# Mutating a nanobody against a DUF6883 domain

The nanobody covers a surface built from helices, strands and loops on a DUF6883 domain-containing protein from unclassified Cyanobacteriota. All structures and binding effects described here are computed and would need confirming by experiment.

Target: MRIPVGADIPQEKLTHYLLLPKARNDKSKFLAQAGFTQEHPDALRLAIVSLTQSTETVEDGNNEYGVFYRIEGTLQGINGRNLAVIIIWIRWDVDNSFHFVTLKPQREPRT

Starting nanobody: QVQLQESGGGLVQPGGSLRLSCAASGTFSPDAVLGWYRQAPGKERELVASILLTRYAEYAESVEGRFTISRDNVKNTLYLQMNSLKPEDTAMYYCRDILDNSWGQGTQVTVSS

Predicted complex (target, then binder):
Amino acid sequence: MRIPVGADIPQEKLTHYLLLPKARNDKSKFLAQAGFTQEHPDALRLAIVSLTQSTETVEDGNNEYGVFYRIEGTLQGINGRNLAVIIIWIRWDVDNSFHFVTLKPQREPRT
Amino acid sequence: QVQLQESGGGLVQPGGSLRLSCAASGTFSPDAVLGWYRQAPGKERELVASILLTRYAEYAESVEGRFTISRDNVKNTLYLQMNSLKPEDTAMYYCRDILDNSWGQGTQVTVSS
């Protein structure tokens, strides 16, 4: 199954969470390697949408809000560099709409 | 605006445990990114842990394996369970609704040998 076109990515998750510079262990430094910056969040939005539309999901459990779906793939950067990522979506049970949850670096499996 | 109030801080010996609570005046959004930050005297505030949708928790390297963030949607409360405490964990701890940019007033944690 693929995430439908028009699925929601809240602007504040891009500007105030993913791209917000932090002192340590922040996602903004990881994303900056591919040229994504807080000042231009639409580039990151488009990259997330492009990877999402081209990739089959894996169902990744559920909670009281809905069903989680994960995507593993390559996020294409704007500076010619790419990132190996995991993207998490949720389908809300209340209305079956899809919402972006988070993006994180792929890590090699150890267990 | 959601108002946040931390509690559960105190004085504890090294190796001890504390559980911090953050009560919200309103209901957290399902999209909320909730977090705990800490600030030692003379240092910058740093993210300790964050959680999305009661499921996706992220931790600072310095606390991973020792601290656990959790969220109770019925009580509308964010928790930080702190185990194996060390003197370097001494700080004012703040809860935050990251997307709403709301902060609590803080609760002091002091780990003293």
């Amino acid at each position: 199954m693929r995430i439908p076109v028009g699925a929601d990515i809240p602007q504040e998750k891009l500007t105030h969470y993913l791209l917000l510079p932090k002192a340590r262990n922040d996602k903004s430094k990881f994303l900056a390697q591919a040229g994504f910056t807080q000042e231009h969040p639409d580039a990151l939005r488009l990259a997330i949408v492009s990877l999402t539309q081209s990739t089959e999901t894996v169902e990744d459990g559920n909670n009281e809000y809905g069903v989680f779906y994960r995507i593993e793939g390559t996020l294409q950067g704007i500076n010619g560099r790419n990132l190996a990522v995991i993207i998490i979506w949720i389908r809300w049970d209340v209305d079956n709409s899809f919402h972006f949850v988070t993006l994180k670096p792929q890590r090699e499996p150890r267990t | 605006q959601v108002q946040l109030q931390e509690s559960g801080g105190g004085l504890v010996q090294p190796g001890g445990s504390l559980r911090l609570s953050c009560a919200a005046s309103g209901t957290f959004s399902p999209d909320a990114v909730l977090g705990w930050y800490r600030q030692a005297p003379g240092k910058e505030r740093e993210l300790v842990a964050s959680i999305l949708l009661t499921r996706y928790a992220e931790y600072a390297e310095s606390v991973e394996g020792r601290f656990t963030i959790s969220r109770d949607n019925v009580k509308n409360t964010l928790y930080l369970q702190m185990n194996s405490l060390k003197p370097e964990d001494t700080a004012m701890y703040y809860c935050r609704d990251i997307l709403d940019n709301s902060w609590g007033q803080g609760t002091q944690v002091t780990v003293s040998s």

On the target, Phe68, Ile88, Ile90, Trp92 and Val101 form a hydrophobic patch near a polar stretch from Asp60 to Tyr65. The site also includes a largely basic region between Lys13 and Lys27.

Numbering is sequential along each chain, and residues belong to the nanobody unless assigned to the target. Each mutant is compared with the parent sequence, the best design up to that point.

## 1. T54N, E58D, Y59W

In CDR2, Thr54 hydrogen-bonds to target Asn63, Glu58 bonds to target Tyr17 and Lys27, and Tyr59 grazes target Asn25. Predicted affinity rises, and this mutant becomes the parent. Asn54 hydrogen-bonds to target Glu64, while Asp58 and Trp59 make little contact. The new bond may contribute, but the three effects cannot be separated.

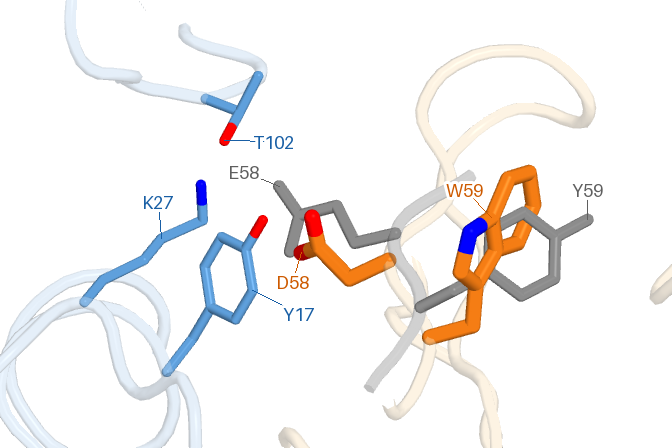
E58D and Y59W near target Tyr17, Lys27 and Thr102, with old side chains gray, new ones orange and target residues blue. In every panel, a dashed line is a polar contact in that particular model; the description keeps to bonds found in a majority of the models.

## 2. D58P, I98V, L99F

Asp58 and CDR3's Ile98 hardly reach the target, whereas Leu99 rests against target Glu12 and Lys13. Computed binding goes down sharply, so the parent stays. No reliable pose emerges, leaving backbone strain from proline or crowding by phenylalanine as conjectures.

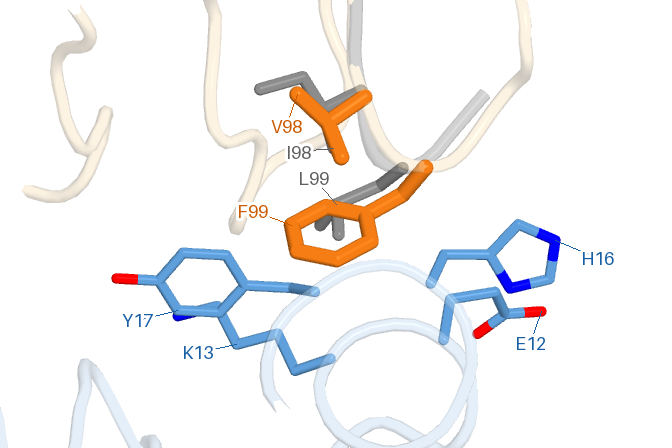
L99F and I98V laid onto the parent's pose, with target Glu12, Lys13, His16 and Tyr17.

## 3. L52A

Leu52 in CDR2 contacts target Lys13 and Val101. The mutant is predicted to bind more tightly and becomes the parent. Alanine itself makes little contact, but Leu53 reaches target Trp92 and Tyr56 hydrogen-bonds to target Asp60. Removing bulk probably lets the neighboring residues seat better.

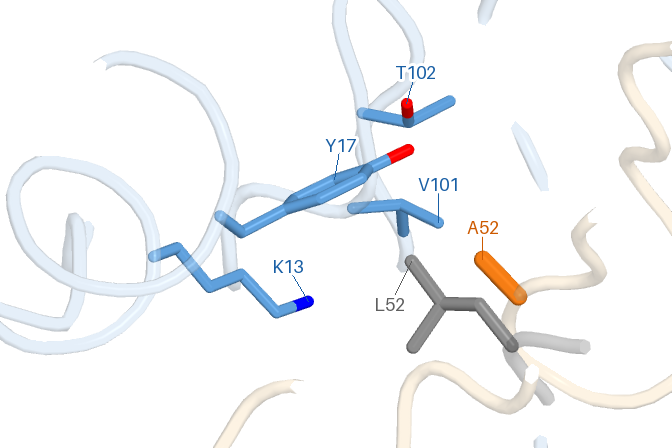
L52A beside target Lys13, Tyr17, Val101 and Thr102.

## 4. L53V, R55K, I98Y

Leu53 lies on the hydrophobic patch, Arg55 hydrogen-bonds to the backbone of target Asp60, and Ile98 contacts target Tyr17. Predicted affinity falls, and the parent is retained. Lys55 adds a salt bridge and Tyr98 covers more surface, but Val53 loses target Ile90, Trp92 and Asn63. The shorter side chain may underfill the patch.

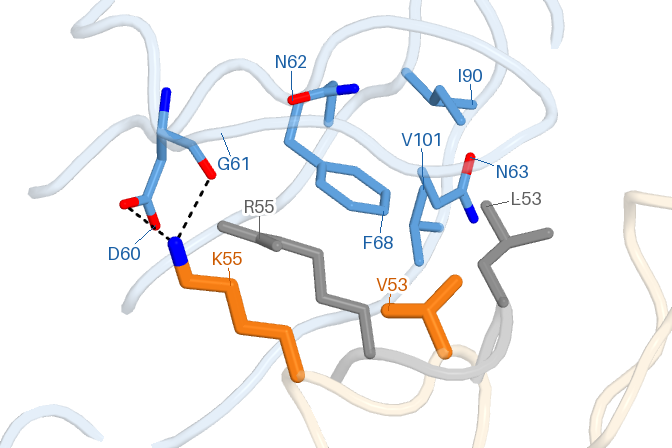
L53V and R55K with target Asp60, Asn63, Phe68, Ile90 and Val101.

## 5. D31L, A57K, L99I

Asp31 in CDR1 forms a salt bridge with target Lys13, the Ala57 backbone bonds to target Lys104, and Leu99 contacts target Glu12 and Lys13. The combination is predicted to be harmful and is dropped. Positions 57 and 99 keep their contacts, so the salt bridge that Leu31 cannot make is a plausible cost.

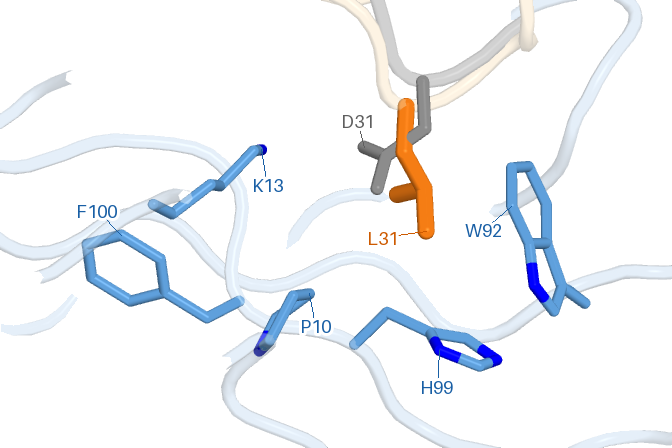
D31L near target Pro10, Lys13, Trp92 and His99.

## 6. R55S

Besides bonding to the target's Asp60 backbone, Arg55 lies against target Phe68. The mutant is predicted to bind far more weakly and is set aside. Serine still touches that ring, but the hydrogen bond disappears, as does the one from Leu53 to target Asn63. Arginine's reach probably helps anchor CDR2.

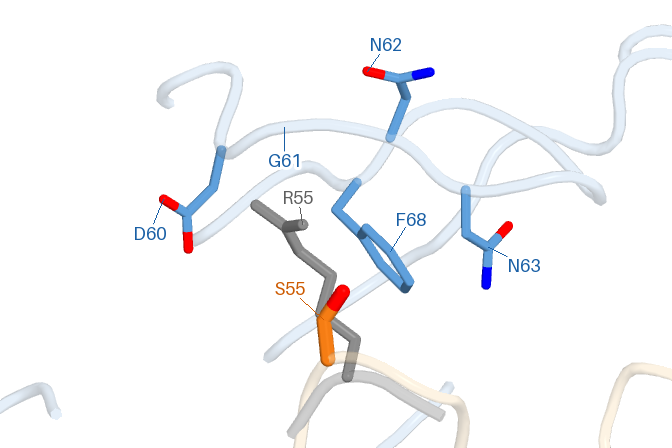
R55S with target Asp60 through Asn63 and Phe68.

## 7. P30R, D100R

Pro30 in CDR1 rests on target Tyr65 and Trp92, while Asp100 in CDR3 has no lasting contact. Computed binding goes up, and both mutations are carried forward. Arg30 touches the same rings and Arg100 remains free. Framework Glu46 gains a salt bridge with target Arg24, but the local contacts do not explain the improvement.

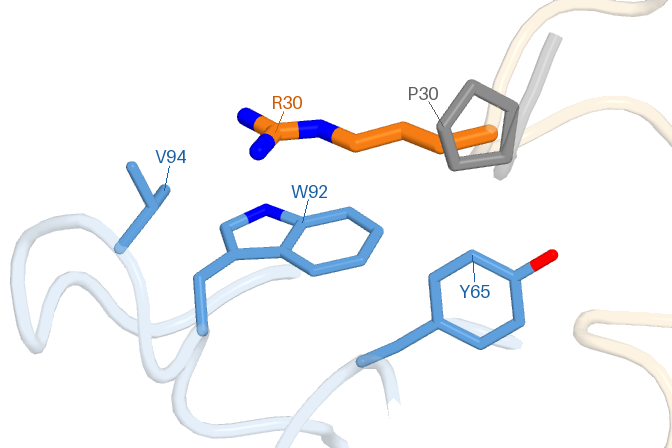
P30R beside target Tyr65, Trp92 and Val94.

## 8. R55H, Y56V, N101G

Arg55 and Tyr56 both hydrogen-bond to target Asp60 and contact target Phe68, while Asn101 brushes target Lys22. Predicted affinity falls, leaving the parent unchanged. His55 still bonds to target Asp60 and Gly101 makes no steady contact. Val56 gives up the tyrosine's hydrogen bonds and ring packing, a likely part of the loss.

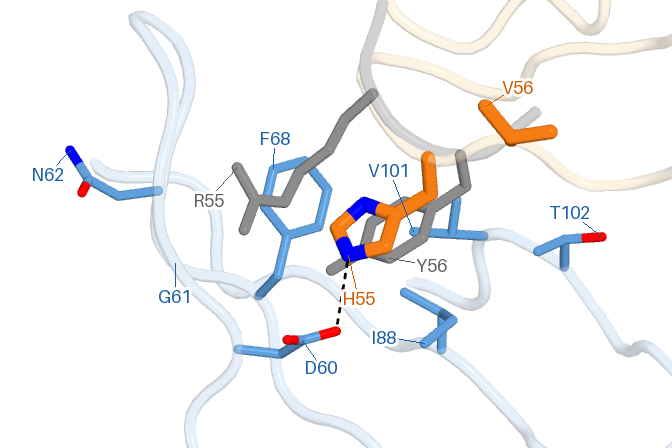
R55H and Y56V with target Asp60, Phe68, Ile88 and Val101.

## 9. R30L, R55Q, L99Y

Arg30 contacts target Tyr65 and Trp92, Arg55 holds the target's Asp60 backbone, and Leu99 meets target Glu12 and Lys13. These mutations are predicted to be very harmful and are discarded. With no dependable pose, the cause is uncertain, although losing Arg55 was already costly in mutant 6.

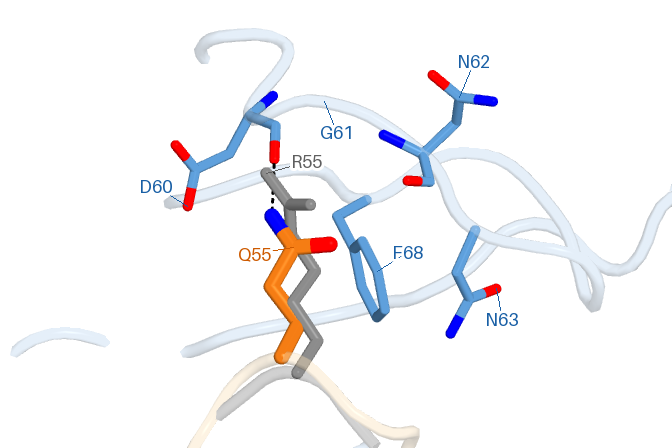
R55Q with target Asp60 through Asn63 and Phe68.

## 10. N54E, A57M

Asn54 now only skims target Asn63, Glu64 and Tyr65, and Ala57 bonds to target Lys104 through its backbone. The mutant is predicted to bind more weakly and is not kept. Met57 preserves the backbone bond, but Glu54 places a negative charge near target Glu64, suggesting repulsion.

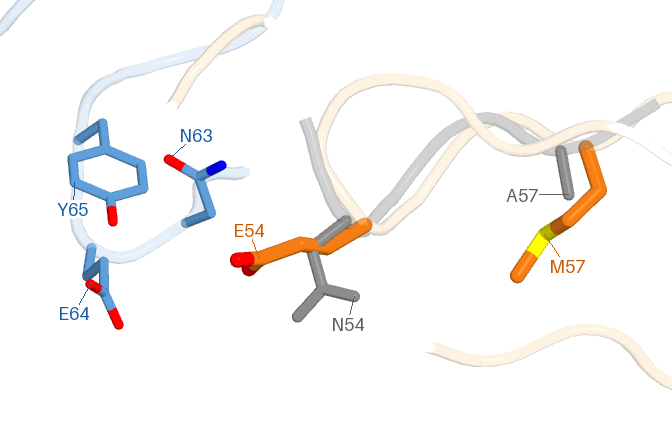
N54E near target Asn63, Glu64 and Tyr65.

## 11. D31L, D58N

In the current parent, Asp31 and Asp58 form salt bridges with target Lys13 and Lys27, respectively. Computed binding goes down steeply, and the parent stands. The complex cannot be modelled with confidence. Neutralizing both acids probably removes useful attraction to the basic region.

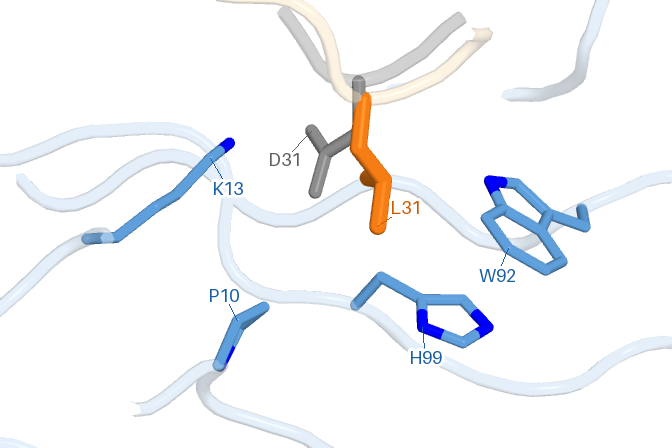
D31L with target Pro10, Lys13, Trp92 and His99.

## 12. A52T, R96K, I98V

Ala52 sits at the edge of target Val101. In CDR3, Arg96 grazes target His16, Leu20 and Lys22, and Ile98 contacts target Tyr17. The set is predicted to be helpful and becomes the parent.

Thr52 adds little contact, but Lys96, Val98 and framework Tyr37 now all lie against target Lys22, whose backbone hydrogen-bonds to Arg45. Asn54 regains target Glu64, although Asp31 loses its salt bridge. The smaller CDR3 side chains may let the framework approach more closely.

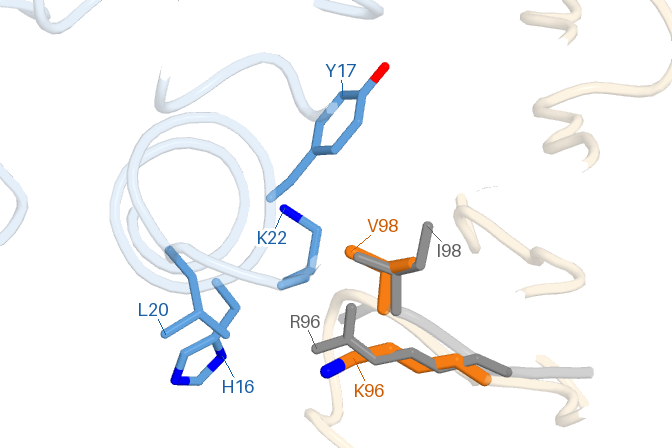
I98V and R96K with target His16, Tyr17, Leu20 and Lys22.

## 13. N54T

Asn54 hydrogen-bonds to target Glu64 and rests on target Tyr65. Restoring threonine makes predicted affinity fall sharply, so asparagine stays. Thr54 bonds to target Asn63 instead, and Tyr37 leaves target Lys22 and Ala23. The switch of partner appears to shift the nanobody as a whole.

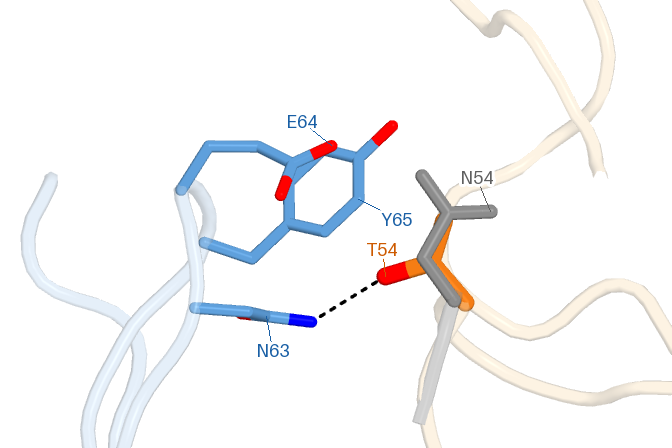
N54T beside target Asn63, Glu64 and Tyr65.

## 14. D58E, K96R, V98I

Asp58 pairs with target Lys27, while Lys96 and Val98 both contact target Lys22. This return to the starting residues is predicted to bind much more weakly and is rejected. Glu58 keeps the salt bridge and adds a hydrogen bond to target Tyr17, but positions 37, 96 and 98 lose target Lys22. Longer side chains may hold this region away.

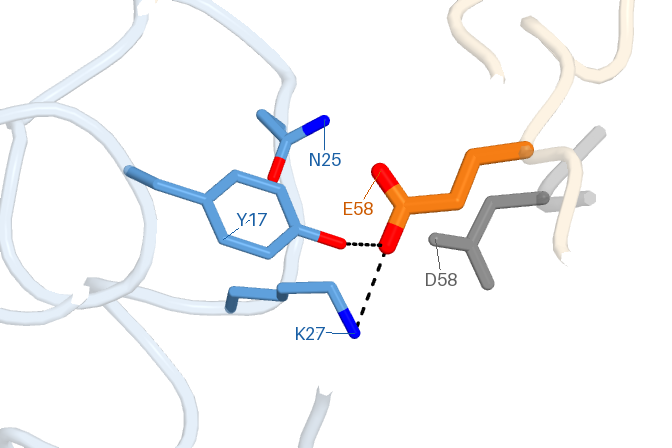
D58E with target Tyr17, Asn25 and Lys27.

## 15. V98M

Val98 touches both target Tyr17 and Lys22. Methionine is predicted to be strongly harmful and is not adopted. It keeps only the tyrosine contact, and Arg45 loses its bond to the target's Lys22 backbone. A compact, branched side chain seems to fit this space better.

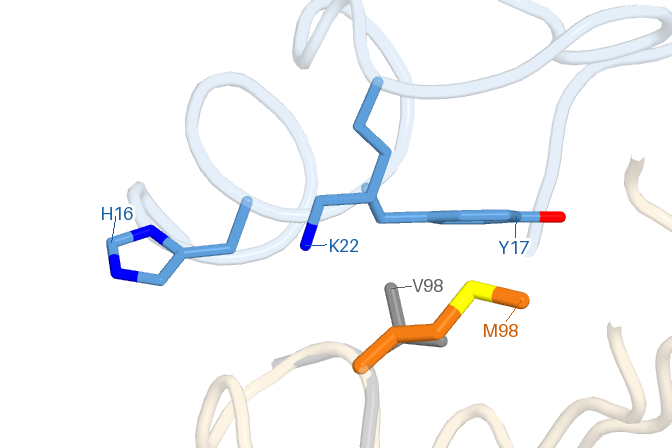
V98M near target His16, Tyr17 and Lys22.

## 16. R30E, L53M

Arg30 lies on target Tyr65, and Leu53 spans the hydrophobic patch while its backbone bonds to target Asn63. Computed binding goes down markedly, and the parent is kept. Glu30 retains its ring contact, but Met53 loses target Asn63, Tyr65 and Ile90. Leucine's shape may matter, though the charge reversal at position 30 could also contribute.

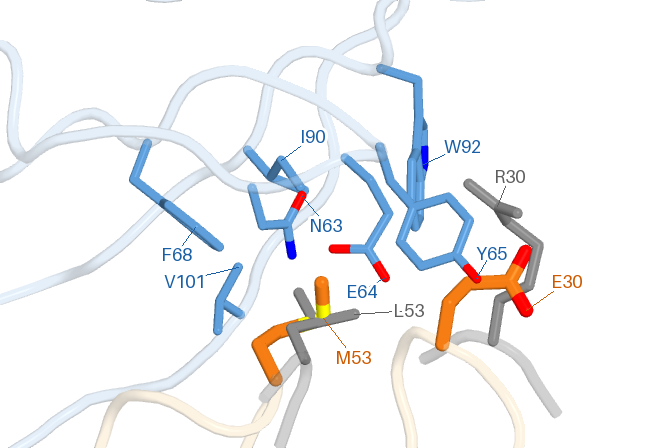
L53M and R30E with target Asn63, Tyr65, Phe68, Ile90 and Trp92.

## 17. N54S, D58E, V98M

Asn54 engages target Glu64, Asp58 pairs with target Lys27, and Val98 contacts target Tyr17 and Lys22. Predicted affinity falls a long way, so none is carried forward. Glu58 again reaches target Tyr17, but Ser54 loses the hydrogen bond and Met98 makes little contact. Both losses echo the single mutants at those positions and probably contribute.

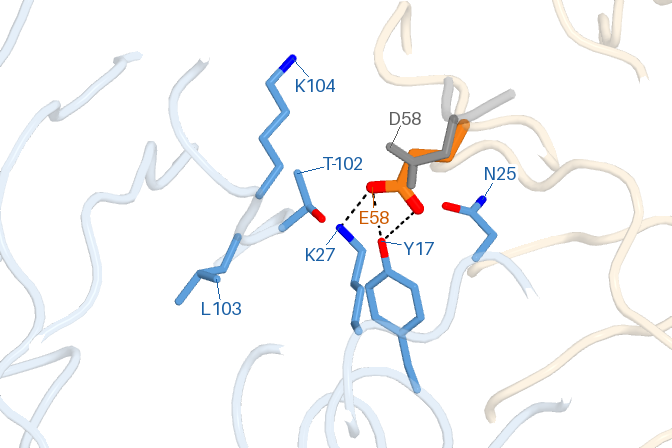
D58E with target Tyr17, Asn25, Lys27 and Lys104.

## 18. Y56F

Tyr56 hydrogen-bonds to target Asp60 and lies against target Phe68 and Ile88. Without the hydroxyl, the nanobody is predicted to bind far more weakly, and tyrosine stays. Phe56 adds contacts with target Val101 and Thr102, but the hydrogen bond is gone, and Tyr37 and Arg45 release target Lys22. The hydroxyl probably helps set the binding orientation.

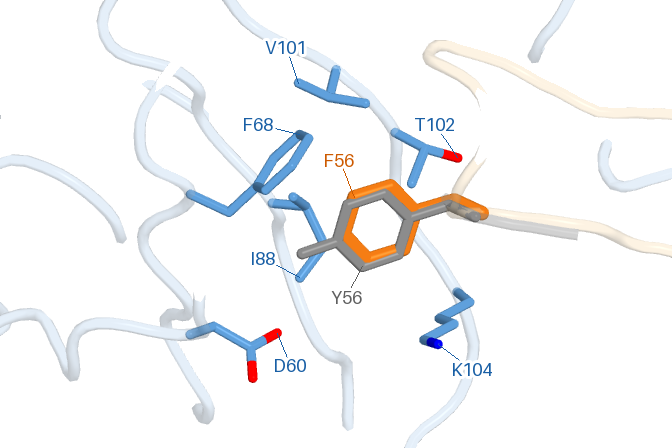
Y56F with target Asp60, Phe68, Ile88, Val101 and Thr102.

## What the predictions favor

Mutant 12 is the best design, with a confidently modelled interface and much tighter predicted binding than the start.

Final nanobody: QVQLQESGGGLVQPGGSLRLSCAASGTFSRDAVLGWYRQAPGKERELVASITLNRYADWAESVEGRFTISRDNVKNTLYLQMNSLKPEDTAMYYCKDVLRNSWGQGTQVTVSS

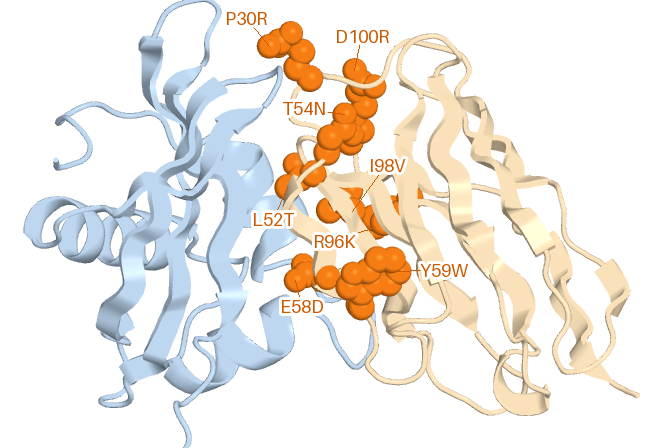
The final complex, with the target pale blue, the nanobody pale orange and side chains that differ from the start as orange spheres.

The predictions favor a CDR2 that combines hydrophobic packing with precise hydrogen bonds. Leu53 covers the target's hydrophobic patch, Asn54 meets target Glu64, and Arg55 and Tyr56 hold target Asp60, with a small residue at position 52. Single mutations support positions 52, 54, 55 and 56, whereas the case for Leu53 rests on combinations.

On the basic side, the predictions favor compact Val98 against target Tyr17 and Lys22, with the framework close alongside. Lys96 and an acidic Asp58 facing target Lys27 accompany this arrangement, though neither is tested alone.

Changes to avoid are bulk at 52, methionine at 98, threonine or an acid at 54, shortening Arg55 and removing the Tyr56 hydroxyl. Extra contacts do not ensure better predicted binding when they come at the expense of these anchors.